# Designing a minibinder for holo-[acyl-carrier-protein] synthase

The target is bacterial holo-[acyl-carrier-protein] synthase.

Target sequence: MIVGTGIDIVETARIRQALERHGERFCRRVCSSGEISYCEKFKNKGERYAARFAAKEAAFKALGTGWREGVRWLDVEVIHQPSGKPELVLSGRAAEVARKLGVTRTAVSISHADHYVVAQVIFESDD

Starting binder: SEEEKRKAKYMRILEGIQARLEATLKAEGNAEALSKIQALIEMTEESGELEDAILFLSLFVIAVPPTMKSEKVKALIREYDRAVDEYLQ

The predicted pose of the binder on its target:
Amino acid sequence: MIVGTGIDIVETARIRQALERHGERFCRRVCSSGEISYCEKFKNKGERYAARFAAKEAAFKALGTGWREGVRWLDVEVIHQPSGKPELVLSGRAAEVARKLGVTRTAVSISHADHYVVAQVIFESDD
Amino acid sequence: SEEEKRKAKYMRILEGIQARLEATLKAEGNAEALSKIQALIEMTEESGELEDAILFLSLFVIAVPPTMKSEKVKALIREYDRAVDEYLQ
Repeated sequence: MIVGTGIDIVETARIRQALERHGERFCRRVCSSGEISYCEKFKNKGERYAARFAAKEAAFKALGTGWREGVRWLDVEVIHQPSGKPELVLSGRAAEVARKLGVTRTAVSISHADHYVVAQVIFESDD
Repeated sequence: SEEEKRKAKYMRILEGIQARLEATLKAEGNAEALSKIQALIEMTEESGELEDAILFLSLFVIAVPPTMKSEKVKALIREYDRAVDEYLQ
């Protein structure tokens, strides 16, 4: 059974500007070290960071709680299978909220266009 | 030192604008934006570093969509941005 869905769209220029201005200080506030290592492998790293940001925001919407319940960007991590397929890992407050909702499966999909990144998150229970 | 005094001056200025942003969002009844700004203020307070107060604006602008920013909020963002630019020059 679907227990939550979320979608978010991010203008990549805003992320690139934050990267230019603040460098790693910005990255560390939004992304795990694993996420940073992944994004830094690419020439278009701004787009990759925007994808993480969009996925995290989509996850907050899917939880239905977001920042009001203490969920933060670092509670949601985007990892990749060898195939390149993205997956979510929830921790801290986000994992607690997800457990209360009965979440046992997560799905994330990311799409890119010229100036934007879109992320969609679906949380499912067993029943 | 003179650099530490200059950092303290701008930290106080930026914290003042943060408080005014929070108060404005509260008065406007924007619960989502208010929750985000309160958490971002907390992040900067925990570090106590001016560089995180400078980062605050970029995080707030990214985290809060344009449709959630009143003219009062936009004016405070511009005031914040001017103070940051003044410090960085």

Every structure and effect on binding described here is computed rather than measured.

## K36F+L55D

Q: Binder K36 forms a salt bridge with target E57 and touches W67, while binder L55 rests against target H22, R25 and F26. How does K36F+L55D rate against the starting design, our template?

A: Very harmful, the prediction says. F36 keeps target W67 but loses the salt bridge. D55 hydrogen-bonds to target H22 and pairs with R25 and R29, but leaves F26. The new polar contacts probably cannot replace hydrophobic packing, though either substitution could be responsible.

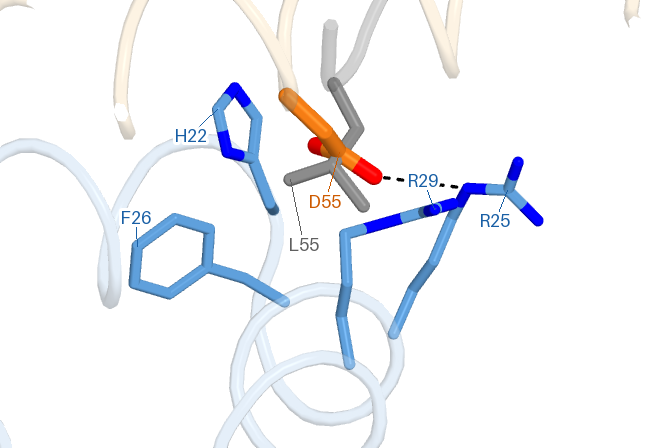
L55D (old side chain gray, new orange) beside target H22, R25, F26 and R29 (blue). Here and below, any dashes link polar atoms that lie close in one sampled model; the text goes by what most predictions agree on, which may be fewer bonds.

## D52Y+I62E

Q: Binder D52 pairs with target R25 and R29, and binder I62 lies against target F26 and F53. Is the D52Y+I62E candidate predicted to bind more strongly than the template?

A: No, far more weakly. No reliable binding pose emerges. Removing salt bridges and pushing a charge against aromatic rings are both plausible causes.

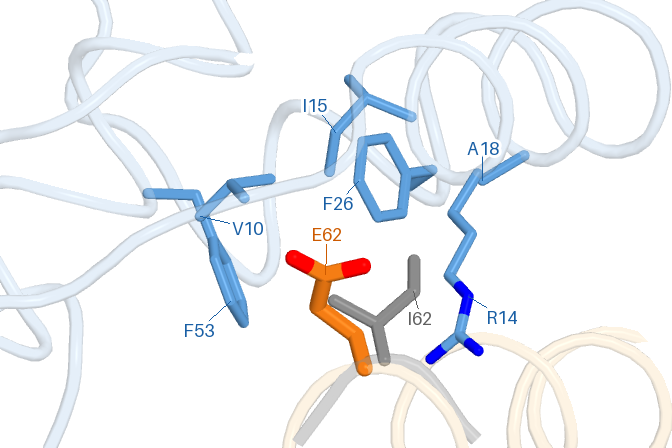
I62E, overlaid on the template's pose, with target V10, R14, I15, A18, F26 and F53.

## L55W

Q: Binder L55, in helix 3, contacts target H22, R25 and F26. True or false: L55W changes predicted binding very little.

A: False; it deteriorates. W55 meets target H22, F26, R29 and V30, but the binder shifts, and its S35 and A39 leave target W67. The indole seems too bulky for the original fit.

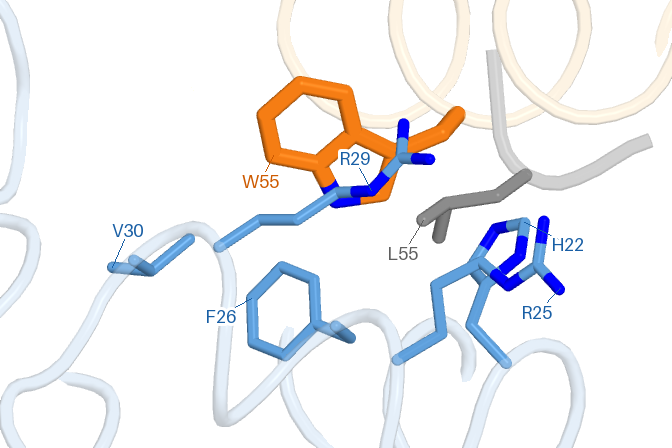
L55W with target H22, R25, F26, R29 and V30.

## S47L+L59F

Q: Binder S47 grazes target R29, and binder L59 sits against target F26, R29 and W73. How does S47L+L59F rate?

A: Harmful to predicted binding. L47 reaches target R72, and F59 adds target V30 and F53. However, binder S35 and K36 lose target W67, and K36 nears the like-charged target K61. The larger side chains may gain contacts at helix 2's expense.

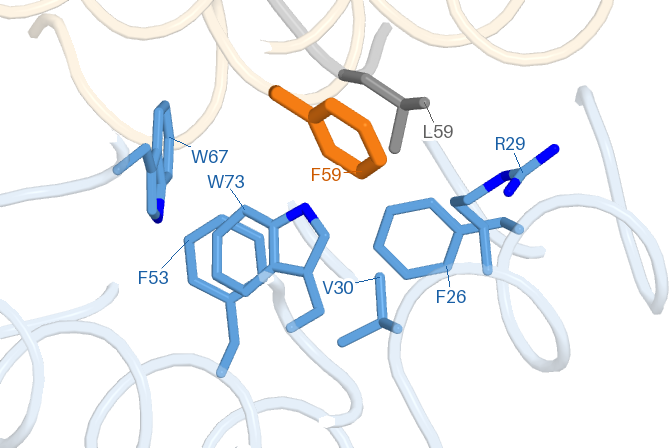
L59F among target F26, R29, V30, F53, W67 and W73.

## D52K+L59K

Q: Binder D52 bridges to target R25 and R29, while binder L59 touches target F26, R29 and W73. Is D52K+L59K expected to bind more strongly than the template?

A: No, much more weakly. The candidate cannot be placed with confidence. K52 probably repels the target arginines, and K59 would bring charge into a largely hydrophobic patch.

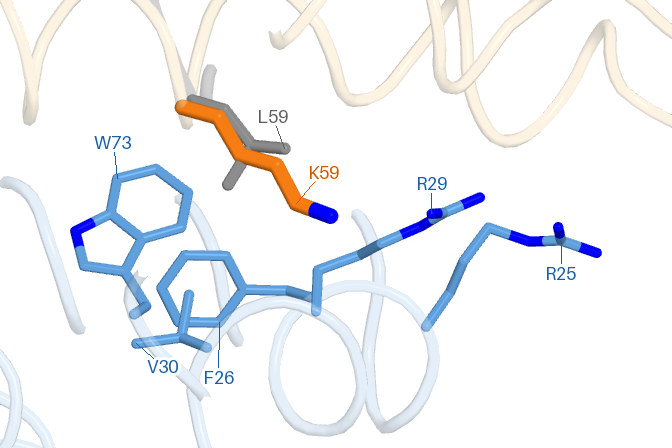
L59K, overlaid on the template's pose, with target R25, F26, R29, V30 and W73.

## L59I

Q: Binder L59 contacts target F26, R29 and W73. True or false: L59I makes little difference to modelled binding.

A: False; it improves, and this candidate becomes the template. I59 nestles among target F26, F53, W67 and W73, while binder F56 gains target R29. Isoleucine branches nearer the backbone than leucine, a shape that apparently suits this aromatic pocket without adding bulk.

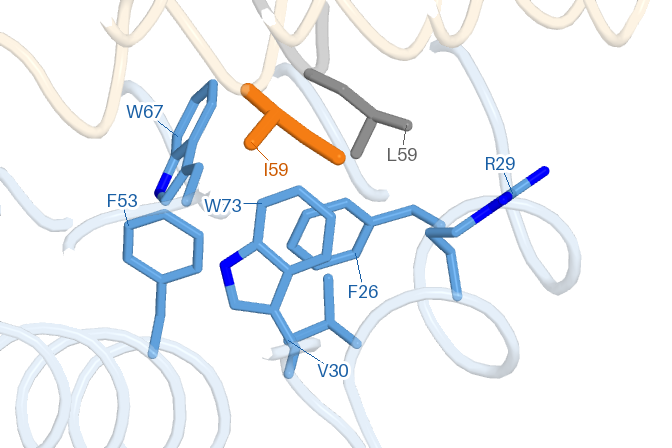
L59I among target F26, R29, V30, F53, W67 and W73.

## F60D

Q: Binder F60 only brushes target W67. How does F60D rate as a modification?

A: Severely harmful to computed binding. There is no dependable pose to inspect. F60 may support the binder's own core, where a charged aspartate would be poorly tolerated.

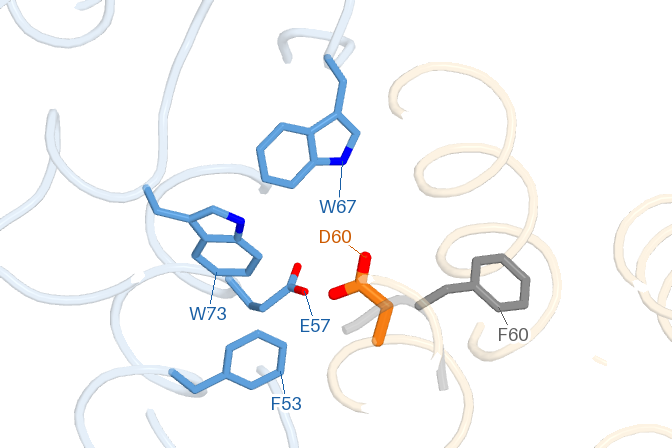
F60D with target F53, E57, W67 and W73.

## L55A

Q: Binder L55 now lies against target H22, R25, F26 and R29. Is the L55A candidate a stronger predicted binder than the template?

A: No, weaker. A55 retains only faint contact with target F26, and binder S58 loses its packing against target H22. With tryptophan also unfavorable, this site appears to prefer a medium-sized hydrophobic side chain.

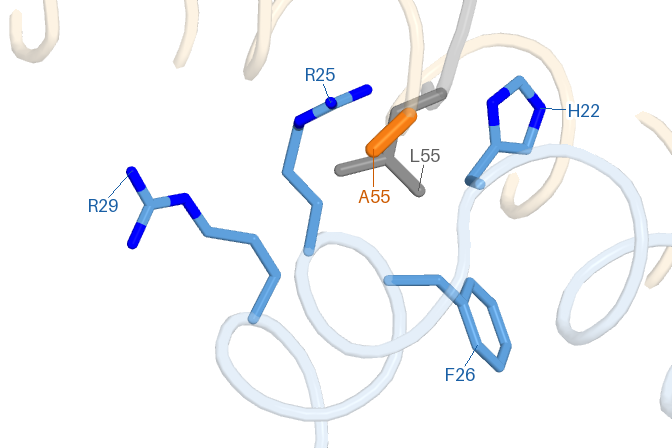
L55A beside target H22, R25, F26 and R29.

## E32W+V61F

Q: Binder E32 skims target K61, and binder V61 leans on target R14. True or false: E32W+V61F changes predicted binding very little.

A: True, and the template stays. W32 settles against target K61 and binder F60 against target W67, while F61 has no lasting target contact. Gains and losses may cancel, or neither substituted position may matter much.

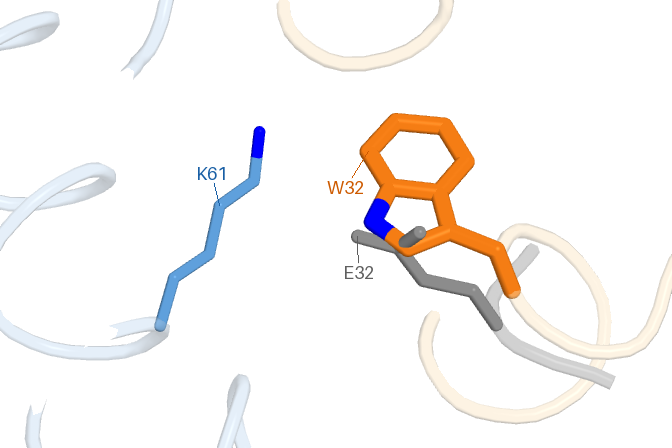
E32W beside target K61.

## F56W+I59V

Q: Binder F56 touches target R29, and binder I59 contacts target F26, F53, W67 and W73. How does F56W+I59V rate?

A: Harmful, according to the prediction. W56 only grazes target R29 and W73, while V59 keeps the same aromatic partners. Valine may fill the pocket less snugly, but its effect cannot be separated from the tryptophan's.

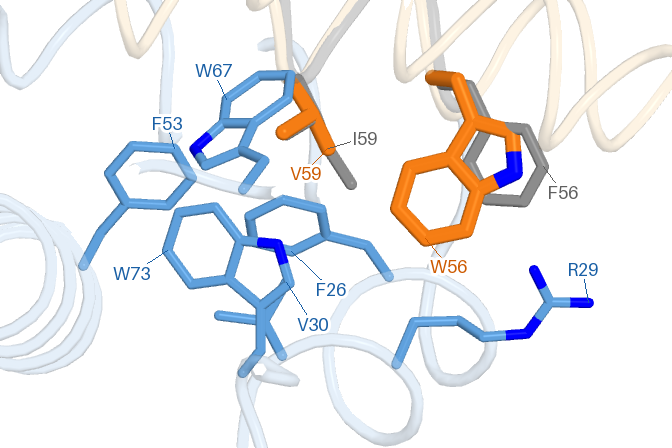
F56W+I59V with target F26, R29, V30, F53, W67 and W73.

## K36W

Q: Binder K36, in helix 2, pairs with target E57 and lies along W67. Is K36W expected to bind more strongly than the template?

A: No, more weakly. W36 retains target W67 but cannot form the salt bridge. Lysine probably fits because it offers both a slender packing surface and a positive tip.

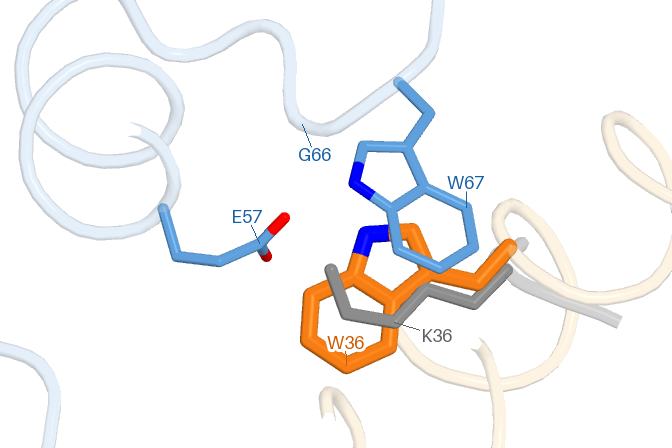
K36W near target E57, G66 and W67.

## I54M

Q: Binder I54, in helix 3, rests on target H22. True or false: I54M leaves computed binding nearly unchanged.

A: False; it improves, and I54M joins the template. M54 makes only slight contact with target H22, so the contacts do not explain the gain. Methionine's greater preference for helices might contribute.

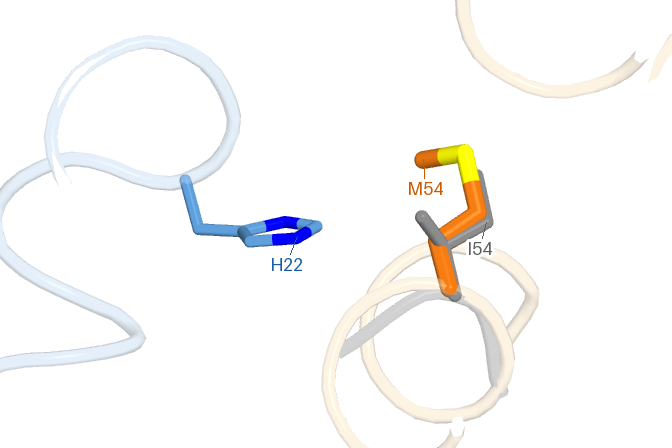
I54M beside target H22.

## E32D

Q: Binder E32, in helix 2, just reaches target K61. How does E32D rate?

A: Neutral for predicted binding, and it is not kept. The shorter D32 has no consistent target partner, suggesting a peripheral position. The bridge from binder K36 to target E57 also disappears, so its loss alone may not explain the K36W result.

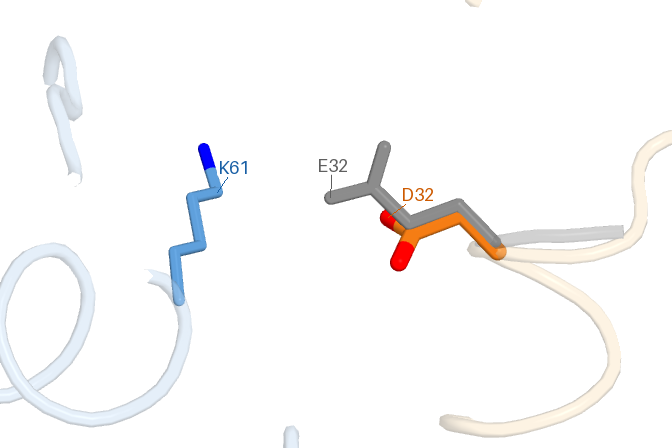
E32D beside target K61.

## L40A

Q: Binder L40, in helix 2, touches target W67. Is the L40A candidate a stronger predicted binder than the template?

A: No, about equivalent, so the template stands. A40 loses that contact, and binder D52 loses its bridge to target R29. L40 may be dispensable because other binder residues still cover target W67.

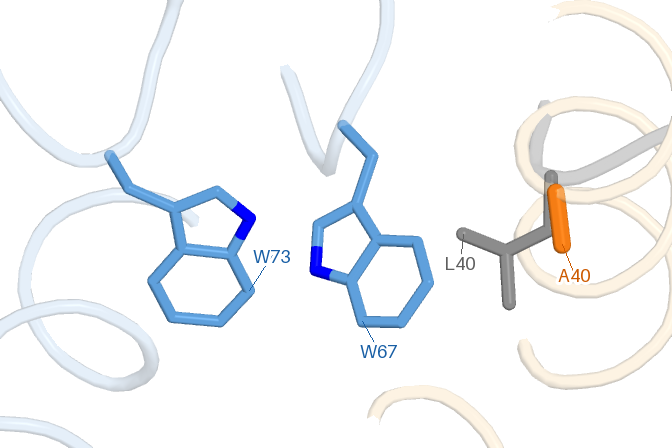
L40A near target W67 and W73.

## V84T

Q: Binder V84, in helix 4, sits against target R21. True or false: V84T has little effect on modelled binding.

A: True; the template is unchanged. T84 still contacts target R21, presumably because threonine resembles valine in size and branching.

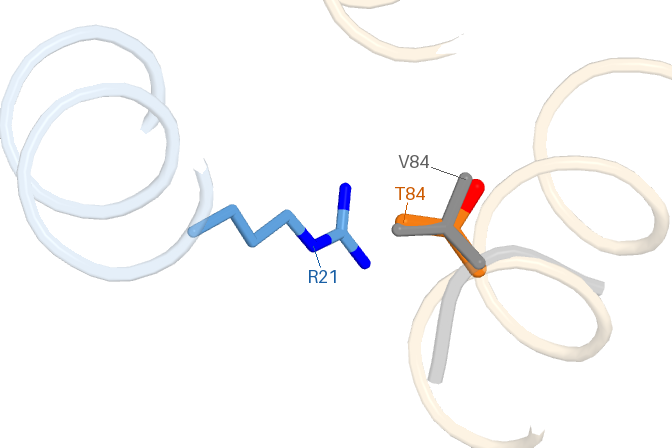
V84T beside target R21.

## A63L+Y80Q

Q: Binder A63 lies against target F53 and W67, while binder Y80 brushes target R21 and H22. How does A63L+Y80Q rate?

A: Harmful to expected binding. L63 adds target E57, binder K36 loses both target E57 and W67, and Q80 makes no stable target contact. Leucine may crowd out the lysine, although removing the tyrosine could also matter.

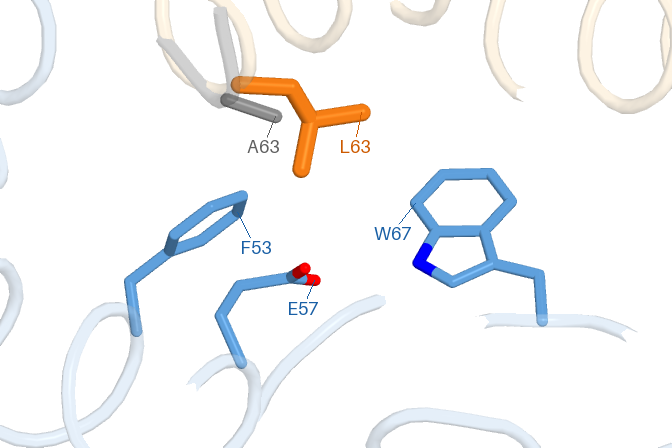
A63L with target F53, E57 and W67.

## P65S+V84A

Q: Binder P65, at the end of helix 3, has no persistent target contact, and binder V84 touches target R21. Is P65S+V84A predicted to bind more strongly than the template?

A: Yes, and both substitutions are carried forward. S65 grazes target E11 and R14, and A84 keeps target R21. Binder P66 now meets target I9 and V10, though binder L40 leaves target W67. Replacing P65 may let the following loop reach the target strand, but neither substitution is tested alone.

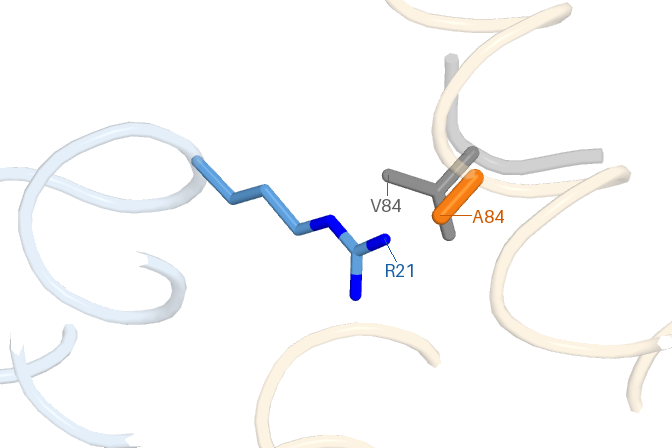
V84A beside target R21.

## The overall best design

The best candidate carries I54M+L59I+P65S+V84A. It is predicted to bind far better than the starting design, with a confidently modelled interface.

Final binder: SEEEKRKAKYMRILEGIQARLEATLKAEGNAEALSKIQALIEMTEESGELEDAMLFLSIFVIAVSPTMKSEKVKALIREYDRAADEYLQ

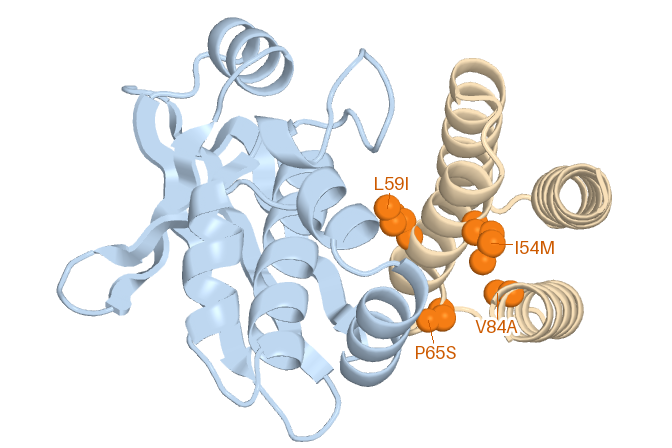
The whole final complex, with the target pale blue, the binder pale orange and side chains that differ from the start as orange spheres.

## What this target wants

The predictions favor medium-sized hydrophobic side chains along binder helix 3: L55 against target H22, R25, F26 and R29; I59 among target F26, F53, W67 and W73; and I62 against target R14, I15, F26 and F53. A small residue at binder position 63 appears to leave room for K36, which meets target E57 and W67.

Around this core, the best design answers the target's arginines with acids: binder D52 pairs with target R25 and R29, binder D81 with target R14 and R21, and binder D85 with target R21. The predictions also favor binder M54, retaining F60, and S65 together with A84, while binder positions 32 and 40 tolerate the changes tried.

They disfavor candidates that put charge at binder positions 55, 59, 60 or 62, enlarge 55, 59 or 63, shrink 55 or 59, replace D52, or make 36 aromatic. Several of these warnings rest on paired substitutions; the clearest are against F60D, L55W, L55A and K36W, each tried alone.